Engineer: The target is the ubiquinol-cytochrome c chaperone domain-containing protein from Hyphomicrobiales.

Target sequence: MIWSLLKRKKSNQALVTRQYEAITAAARWPAFYEEMDAPDTVIGRFEMITLHLVLYLRRTSSSGPAVQGLAQEVLEAFFEDVDHSIRELGIGDTGVPKRMKKFARMFYGRANSYGEALEAADETALAEALSRNIHPEAGAAAPSMQALAEWMMRAATALERTGEETLASGLLEFPQDQTGAGA

Starting minibinder: PATAEKRAAVEYFKNYMRRKGGLSEEDKKDTVDDFVEEFPKAPEPMPPEDRKELEEIFESGAGAANFFRPR

A model of the two together, with the target as the first chain:
Amino acid sequence: MIWSLLKRKKSNQALVTRQYEAITAAARWPAFYEEMDAPDTVIGRFEMITLHLVLYLRRTSSSGPAVQGLAQEVLEAFFEDVDHSIRELGIGDTGVPKRMKKFARMFYGRANSYGEALEAADETALAEALSRNIHPEAGAAAPSMQALAEWMMRAATALERTGEETLASGLLEFPQDQTGAGA
Amino acid sequence: PATAEKRAAVEYFKNYMRRKGGLSEEDKKDTVDDFVEEFPKAPEPMPPEDRKELEEIFESGAGAANFFRPR
Repeated sequence: MIWSLLKRKKSNQALVTRQYEAITAAARWPAFYEEMDAPDTVIGRFEMITLHLVLYLRRTSSSGPAVQGLAQEVLEAFFEDVDHSIRELGIGDTGVPKRMKKFARMFYGRANSYGEALEAADETALAEALSRNIHPEAGAAAPSMQALAEWMMRAATALERTGEETLASGLLEFPQDQTGAGA
Repeated sequence: PATAEKRAAVEYFKNYMRRKGGLSEEDKKDTVDDFVEEFPKAPEPMPPEDRKELEEIFESGAGAANFFRPR
């Protein structure tokens, strides 16, 4: 047993910040909102960051302890930003955990449905989950979300090709090339 | 897939509860155990009221709202 390996005497803060900012920047890619039917609203951007985190967590879960620890801290950074936003509404320390539980459940409901579709390589199931989660009020008028589902399948493949050493160094990239018309 | 996401959720909530003042270590443990017990019962789709509350949170907060803003 190597006890000294487990202590974080050095800060991971720079690596966490690097990857967290890569995720938030990727989620703001205009094509999601202009061509892939993501709503250009605060909630739509939440949905985009959420699915990027799902892809990231699925990739990092198969990695060693260092990458999994980094991924834990990236997720914590996201949740700390939500905590901060709740407190800016004036909600005190006793009310914040209740809202954080609701947020966590919403996030993990999406992680579960997207993760099942991704694990099965079922693009149709993924598109249906995206439509229900992102356009829950549209009913029969809901976009199919096929373009976003196709992008997520490509992103999952790209992340599988990203080496564990690359992730451990804090580097993280998602595809940002349009399919179709420009090719 | 659920295992990795469940583990991340549990670790997040443990760390979050560790930071809370005004709760005994036993109360923190009980709250975490309650969360862990409920997780396998995958919640129903988020109620519209909860979705609206989170929308207000994201629109009003300086921290999280910074990366939720339009480009």

Analyst: All structures and binding outcomes here are predictions, with no measurements behind them.

Engineer: With Y16Q and S60M in the binder, is binding tightened or loosened?

Analyst: Loosened, by the look of the prediction, so the starting design remains the current lead. Binder Tyr16 hydrogen-bonds to target Asp83 and rests against Pro97 and Met100, whereas glutamine only grazes Glu80. Binder position 60 meets target Leu89 either way. Losing the ring is the likelier cause, though neither mutation is tested alone.

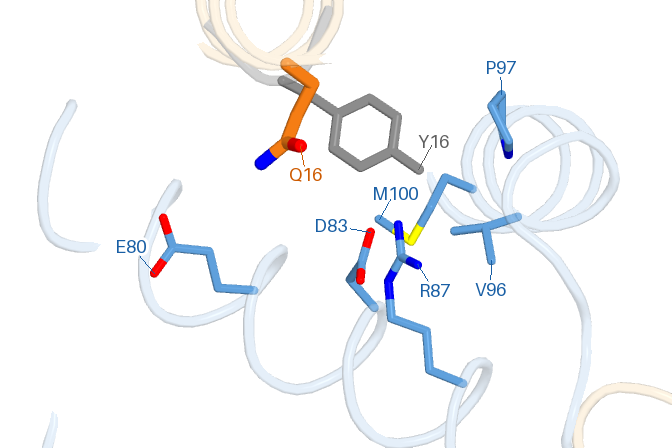
Y16Q, with the old side chain gray, the new one orange, and target residues including Glu80, Asp83, Pro97 and Met100 blue. Only one of the repeated predictions is pictured each time, with dashes for its possible hydrogen bonds; a bond that most other predictions lack is treated as absent in the text.

Engineer: Compared with the current lead, does the E11Q variant bind better?

Analyst: No, predicted binding is on a par. Binder Glu11, in the first helix, has no stable partner, and glutamine merely brushes target Gln72. The position seems peripheral, and the mutation is dropped.

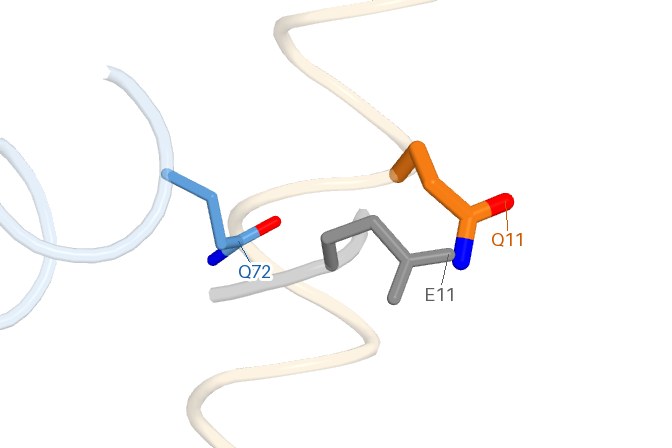
E11Q beside target Gln72.

Engineer: Would E5P be a step backward?

Analyst: No, in the predictions it's more like standing still. Binder Glu5 touches target Ala111, while proline meets Val54, Leu57 and Arg58. Proline is often tolerated near a helix's start, which may apply here. Glu5 stays.

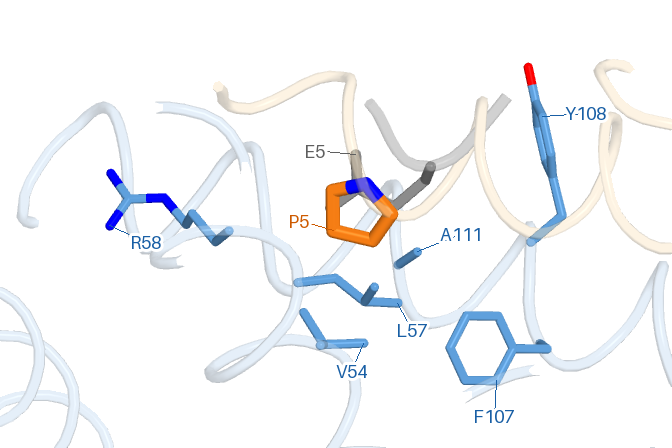
E5P with target Val54, Leu57, Arg58 and Ala111.

Engineer: Any binding benefit from G22L?

Analyst: Yes, a large predicted benefit, and this variant becomes the current lead. Binder Gly22, in the loop after the first helix, makes no lasting contact, but leucine reaches target Pro97. Binder Met17 also settles against target Met100, and binder Asp27 pairs with target Lys101, although binder Phe35 loses its contacts. The added nonpolar side chain plausibly extends a hydrophobic patch and helps reseat the binder.

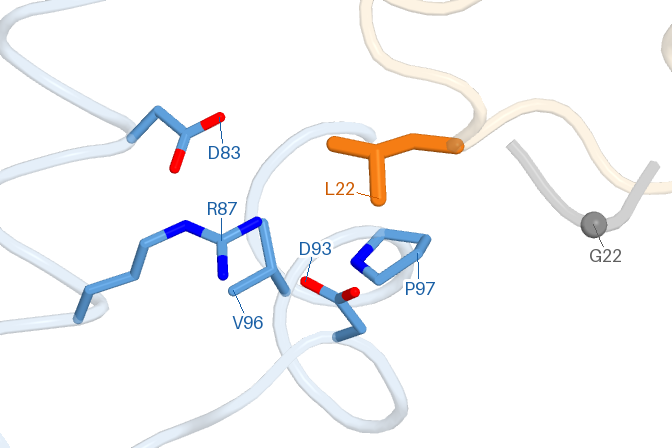
G22L near target Val96 and Pro97, with the old binder laid onto the new pose.

Engineer: What's the verdict on Y12A with E44D?

Analyst: Neutral. Computed binding is about the same, so neither is kept. Binder Tyr12 now lies against target Leu57, Ala71, Gln72 and Leu75; alanine retains Leu75 and a backbone hydrogen bond to Gln72. Shortening binder Glu44 removes a loop salt bridge to target Arg132. The contacts don't explain why these losses cost so little.

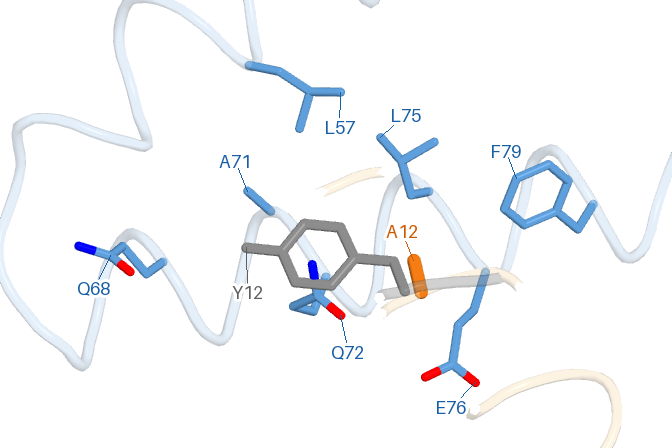
Y12A with target Leu57, Ala71, Gln72 and Leu75.

Engineer: Do K6A and F58L tighten or loosen binding?

Analyst: They tighten it, as modelled, and both join the current lead. In the binder's first helix, Ala6 keeps lysine's contacts with target Tyr108 and Asn112 and adds Ala111. In its fourth helix, Leu58 keeps target Val42 and Phe46 while trading Val82 for Ile43. Smaller side chains may fit more snugly, but either mutation could be responsible.

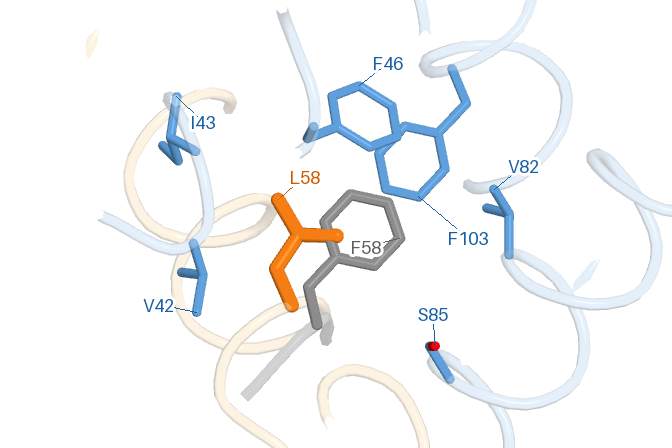
F58L among target Val42, Ile43, Phe46 and Val82.

Engineer: Does the variant with A8M and A62M improve on the current lead?

Analyst: No, binding is expected to be comparable, and both alanines stay. Binder Ala8 skims target Leu57, and methionine does little more, also brushing Ser61 and Gln68. At binder loop position 62, methionine loses alanine's contact with target Glu88. Neither longer side chain appears to find a pocket.

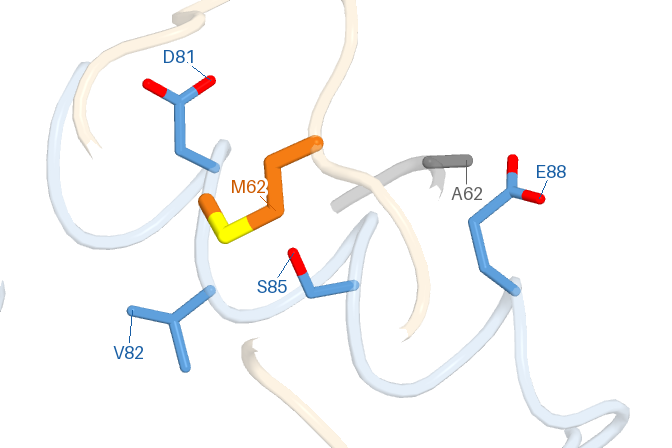
A62M near target Ser85 and Glu88.

Engineer: Would N15D with F67P set this binder back?

Analyst: No, it's a predicted step forward, and both are carried on. Binder Asp15 preserves asparagine's hydrogen bond to target Gln72. In the binder's tail, Phe67 contacts target Phe46, Phe78, Asp81 and Val82, whereas proline sits against Thr24 and Asp81, and binder Phe68 takes over target Phe78. Proline may stiffen the tail and position its aromatic neighbour, though its share of the gain is unknown.

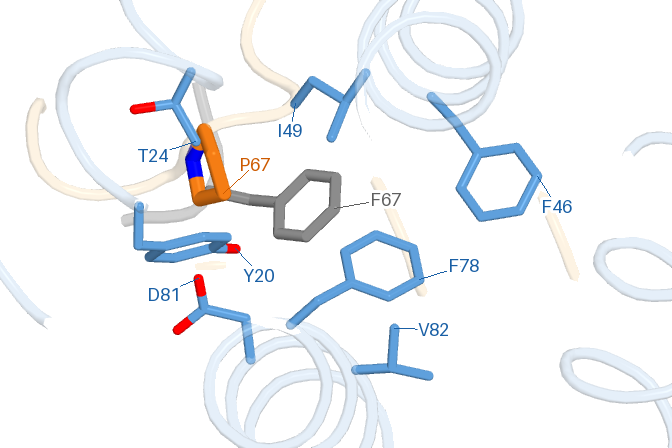
F67P with target Thr24, Phe46, Phe78, Asp81 and Val82.

Engineer: Is there any benefit from Y16H?

Analyst: No benefit and no harm are predicted, so tyrosine stays. Both rings lie against target Glu76, Phe79, Glu80 and Asp83 and hydrogen-bond to Asp83. Histidine loses target Met100 and moves a hydrogen bond from Glu80 to Glu76. Together with the earlier glutamine variant, this suggests that a hydrogen-bonding ring suits this acidic patch.

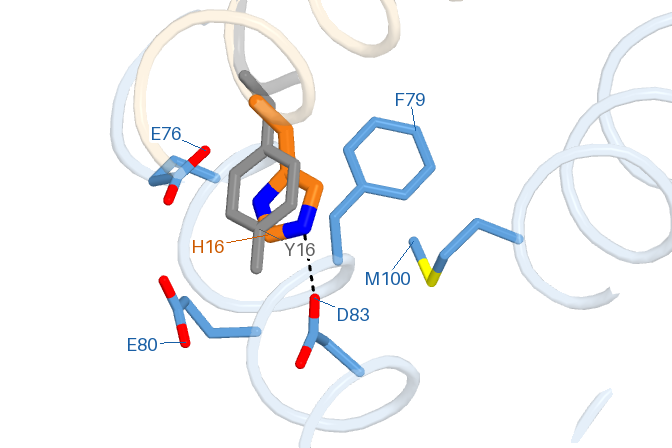
Y16H with target Glu76, Phe79, Glu80, Asp83 and Met100.

Engineer: What's the verdict on E53D plus R69I?

Analyst: Unfavourable, with weaker predicted binding, so both are dropped. Binder Asp53 keeps the salt bridge to target Arg99 but loses the longer glutamate's packing. Binder Ile69 keeps the backbone hydrogen bond to target Arg28, shedding both arginine's packing and its like-charge proximity. Binder Arg71 then approaches that same arginine and loses its bond to target Asp40. Reduced packing or a rearranged tail could account for the decline.

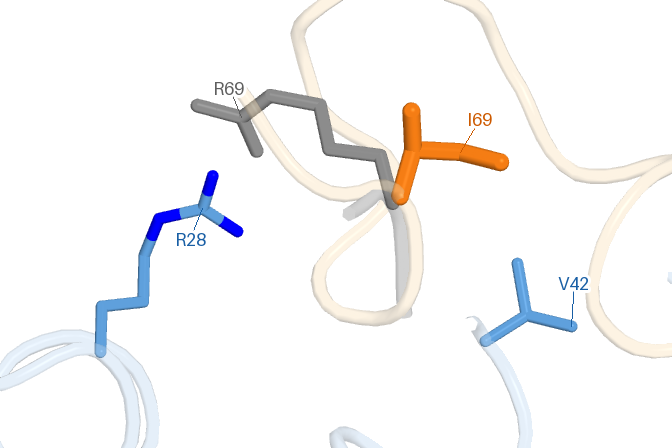
R69I with target Arg28 and Val42.

Engineer: With E38D, is binding tighter or looser?

Analyst: Seemingly neither, going by the prediction. Glu38, in the binder's third helix, forms a salt bridge with target Lys101, while aspartate turns to Arg105. One basic partner apparently substitutes for another, and the current lead stands.

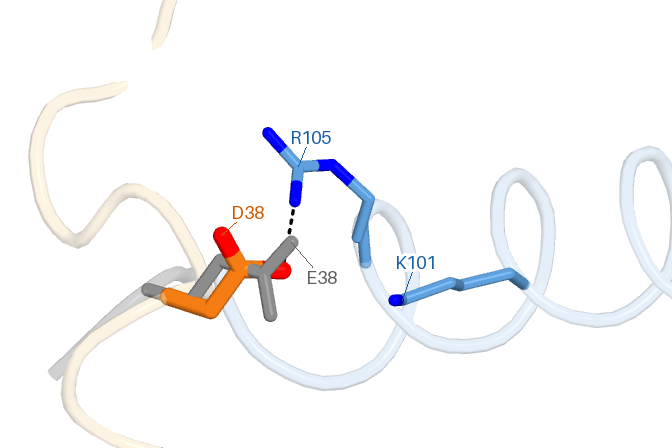
E38D with target Lys101 and Arg105.

Engineer: Against the current lead, do D30K and E59S improve binding?

Analyst: Yes, computed binding improves, and both are adopted. Binder Asp30 has no regular partner, and lysine puts a like charge near target Lys101. Binder Glu59 rests on target Val42, which serine hardly reaches. Elsewhere, binder Leu22 gains target Val96 and binder Lys41 gains target Tyr108. The mutated residues' own contacts don't explain the gain, which may be indirect.

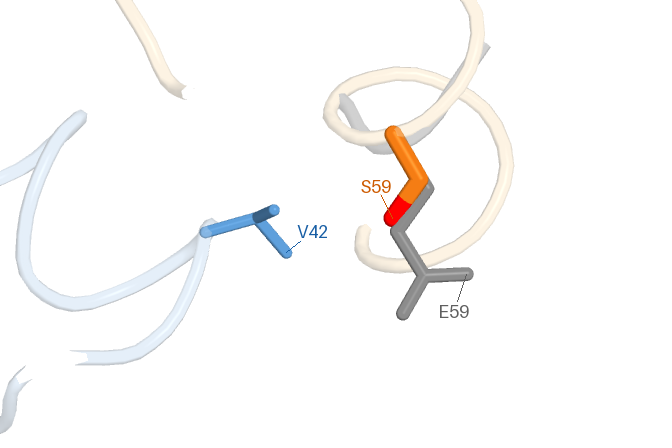
E59S beside target Val42.

Engineer: Would L58I with F68D be a step backward?

Analyst: Yes, modelled binding worsens, and neither is kept. Binder Ile58 holds target Val42, Ile43 and Phe46 but loses leucine's reach to Phe103. Binder Phe68 nestles against target Phe46, Ile49 and Phe78, all of which aspartate gives up for a salt bridge with Arg45. That ion pair probably cannot replace the hydrophobic packing, though both mutations may contribute.

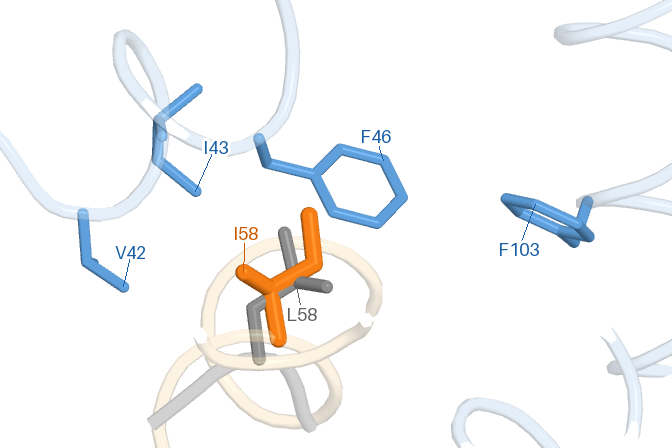
L58I among target Val42, Ile43, Phe46 and Phe103.

Engineer: Any binding benefit from M17Q and E38P?

Analyst: None. The pair is a predicted liability and is set aside. Binder Met17 covers target Pro97 and Met100, whereas polar glutamine only skims Pro97. Binder Pro38 forfeits the salt bridge to target Lys101 and may distort its own helix. Either change could do the damage.

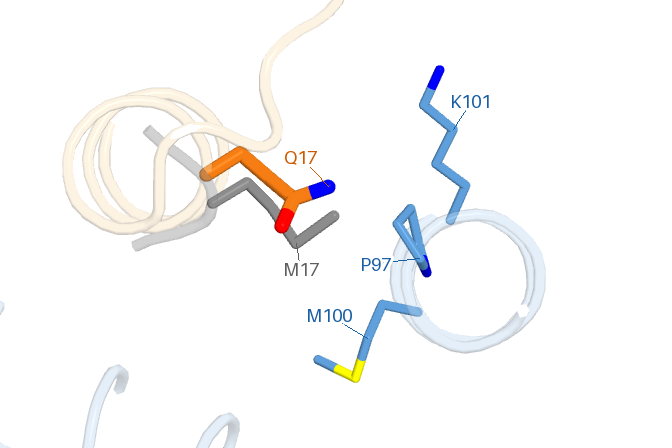
M17Q with target Pro97, Met100 and Lys101.

Engineer: And the verdict on Y12V with D15L?

Analyst: Neutral, with predicted binding essentially unchanged, so the current lead holds. Binder Val12 keeps target Gln72 and Leu75, exchanging Leu57 and Ala71 for Glu76 and Phe79. Binder Leu15 leans on target Gln72 in place of aspartate's hydrogen bond. As with alanine earlier, position 12 seems to manage without a ring.

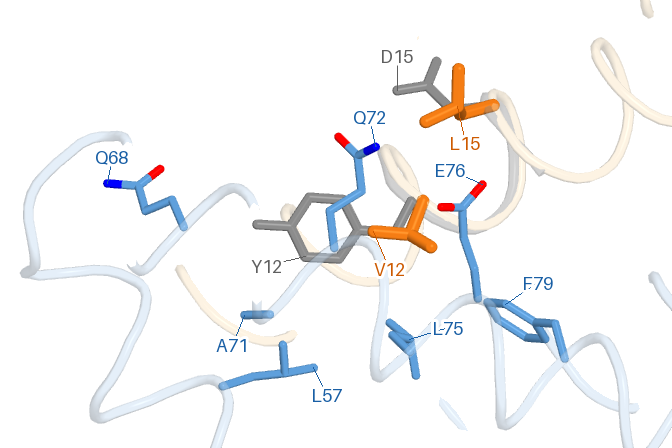
Y12V and D15L with target Leu57, Ala71, Gln72, Leu75, Glu76 and Phe79.

Engineer: With F39Y and F68N, is binding tightened or loosened?

Analyst: Loosened, the prediction suggests, so both phenylalanines stay. At binder loop position 39, tyrosine retains target Arg105 and Tyr108 but loses Ala104. Binder Asn68 hydrogen-bonds to target Arg45 and abandons Phe46, Ile49 and Phe78. This echoes the aspartate variant and points to a need for hydrophobic bulk at 68, although neither variant isolates that position.

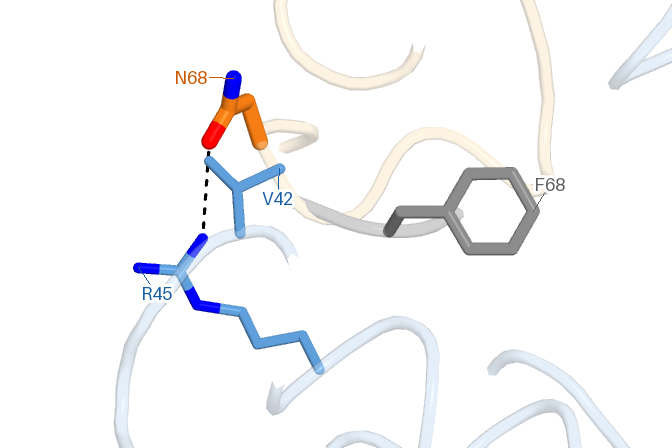
F68N near target Val42 and Arg45, with the old binder laid onto the new pose.

Engineer: Does the R19Y variant bind better than the current lead?

Analyst: No, the two are level in the predictions, and arginine stays. Binder Arg19 pairs with target Glu76, while tyrosine finds no consistent partner. The salt bridge may be worth little, or new contacts, such as binder Pro43 against target Gly109 and Asn133, may offset its loss.

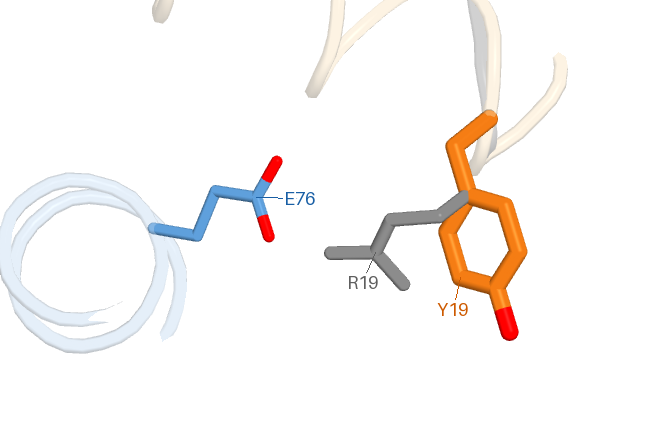
R19Y beside target Glu76.

Engineer: Would K20Y with R51F be a setback?

Analyst: Yes, binding is expected to weaken, and both are discarded. Binder Lys20 forms a salt bridge with target Glu80, whereas tyrosine makes no sustained contact. Replacing binder Arg51 with phenylalanine preserves packing against target Ile43 but removes the bridge to Glu137. Lost charge pairing is a reasonable explanation, without showing which site matters more.

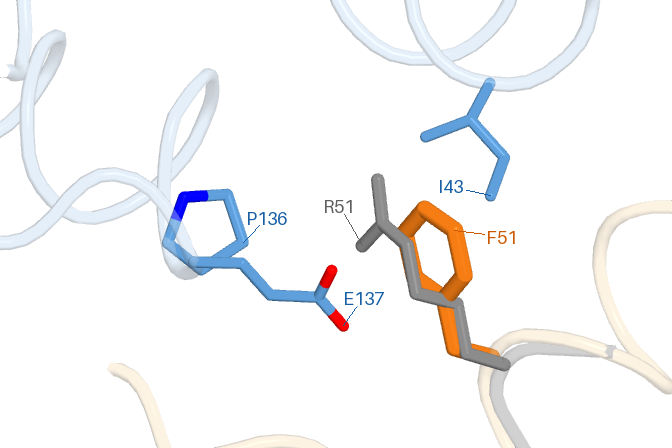
R51F with target Ile43, Pro136 and Glu137.

Engineer: Which design is best overall?

Analyst: The one carrying K6A, N15D, G22L, D30K, F58L, E59S and F67P. It is predicted to bind far better than the start, with a confidently modelled interface.

Final sequence: PATAEARAAVEYFKDYMRRKGLLSEEDKKKTVDDFVEEFPKAPEPMPPEDRKELEEILSSGAGAANPFRPR

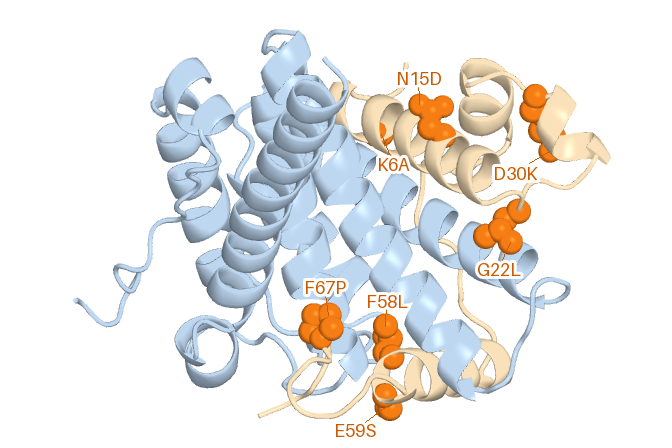
The final complex, with the target pale blue, the binder pale orange, and side chains that differ from the start as orange spheres.

Engineer: So what does this target want from a binder?

Analyst: The predictions favour nonpolar cover for target Val96, Pro97 and Met100, supplied by binder Leu22 and Met17. Leucine at 22 is the only gain traced to a single mutation, so the other preferences are more tentative. Nearby, binder position 16 seems to want a hydrogen-bonding ring, tyrosine or histidine, facing target Asp83.

They also favour binder Leu58 against target Val42, Ile43, Phe46 and Phe103, and binder Phe68, preceded by proline, against target Phe46, Ile49 and Phe78. The binder's small Ala6 and aromatic Phe39 both meet target Tyr108. Around these patches, binder Lys20, Arg51 and Glu53 offer opposite charges to target Glu80, Glu137 and Arg99, respectively.

Binder positions 5, 8, 11, 12, 19, 44 and 62 tolerate the substitutions tried, with no predicted gain. Judging from paired mutations, the main things to avoid are polar replacements for binder Met17 or Phe68, loss of the ring at 16, proline at 38, and aromatics in place of the positive charges at 20 and 51.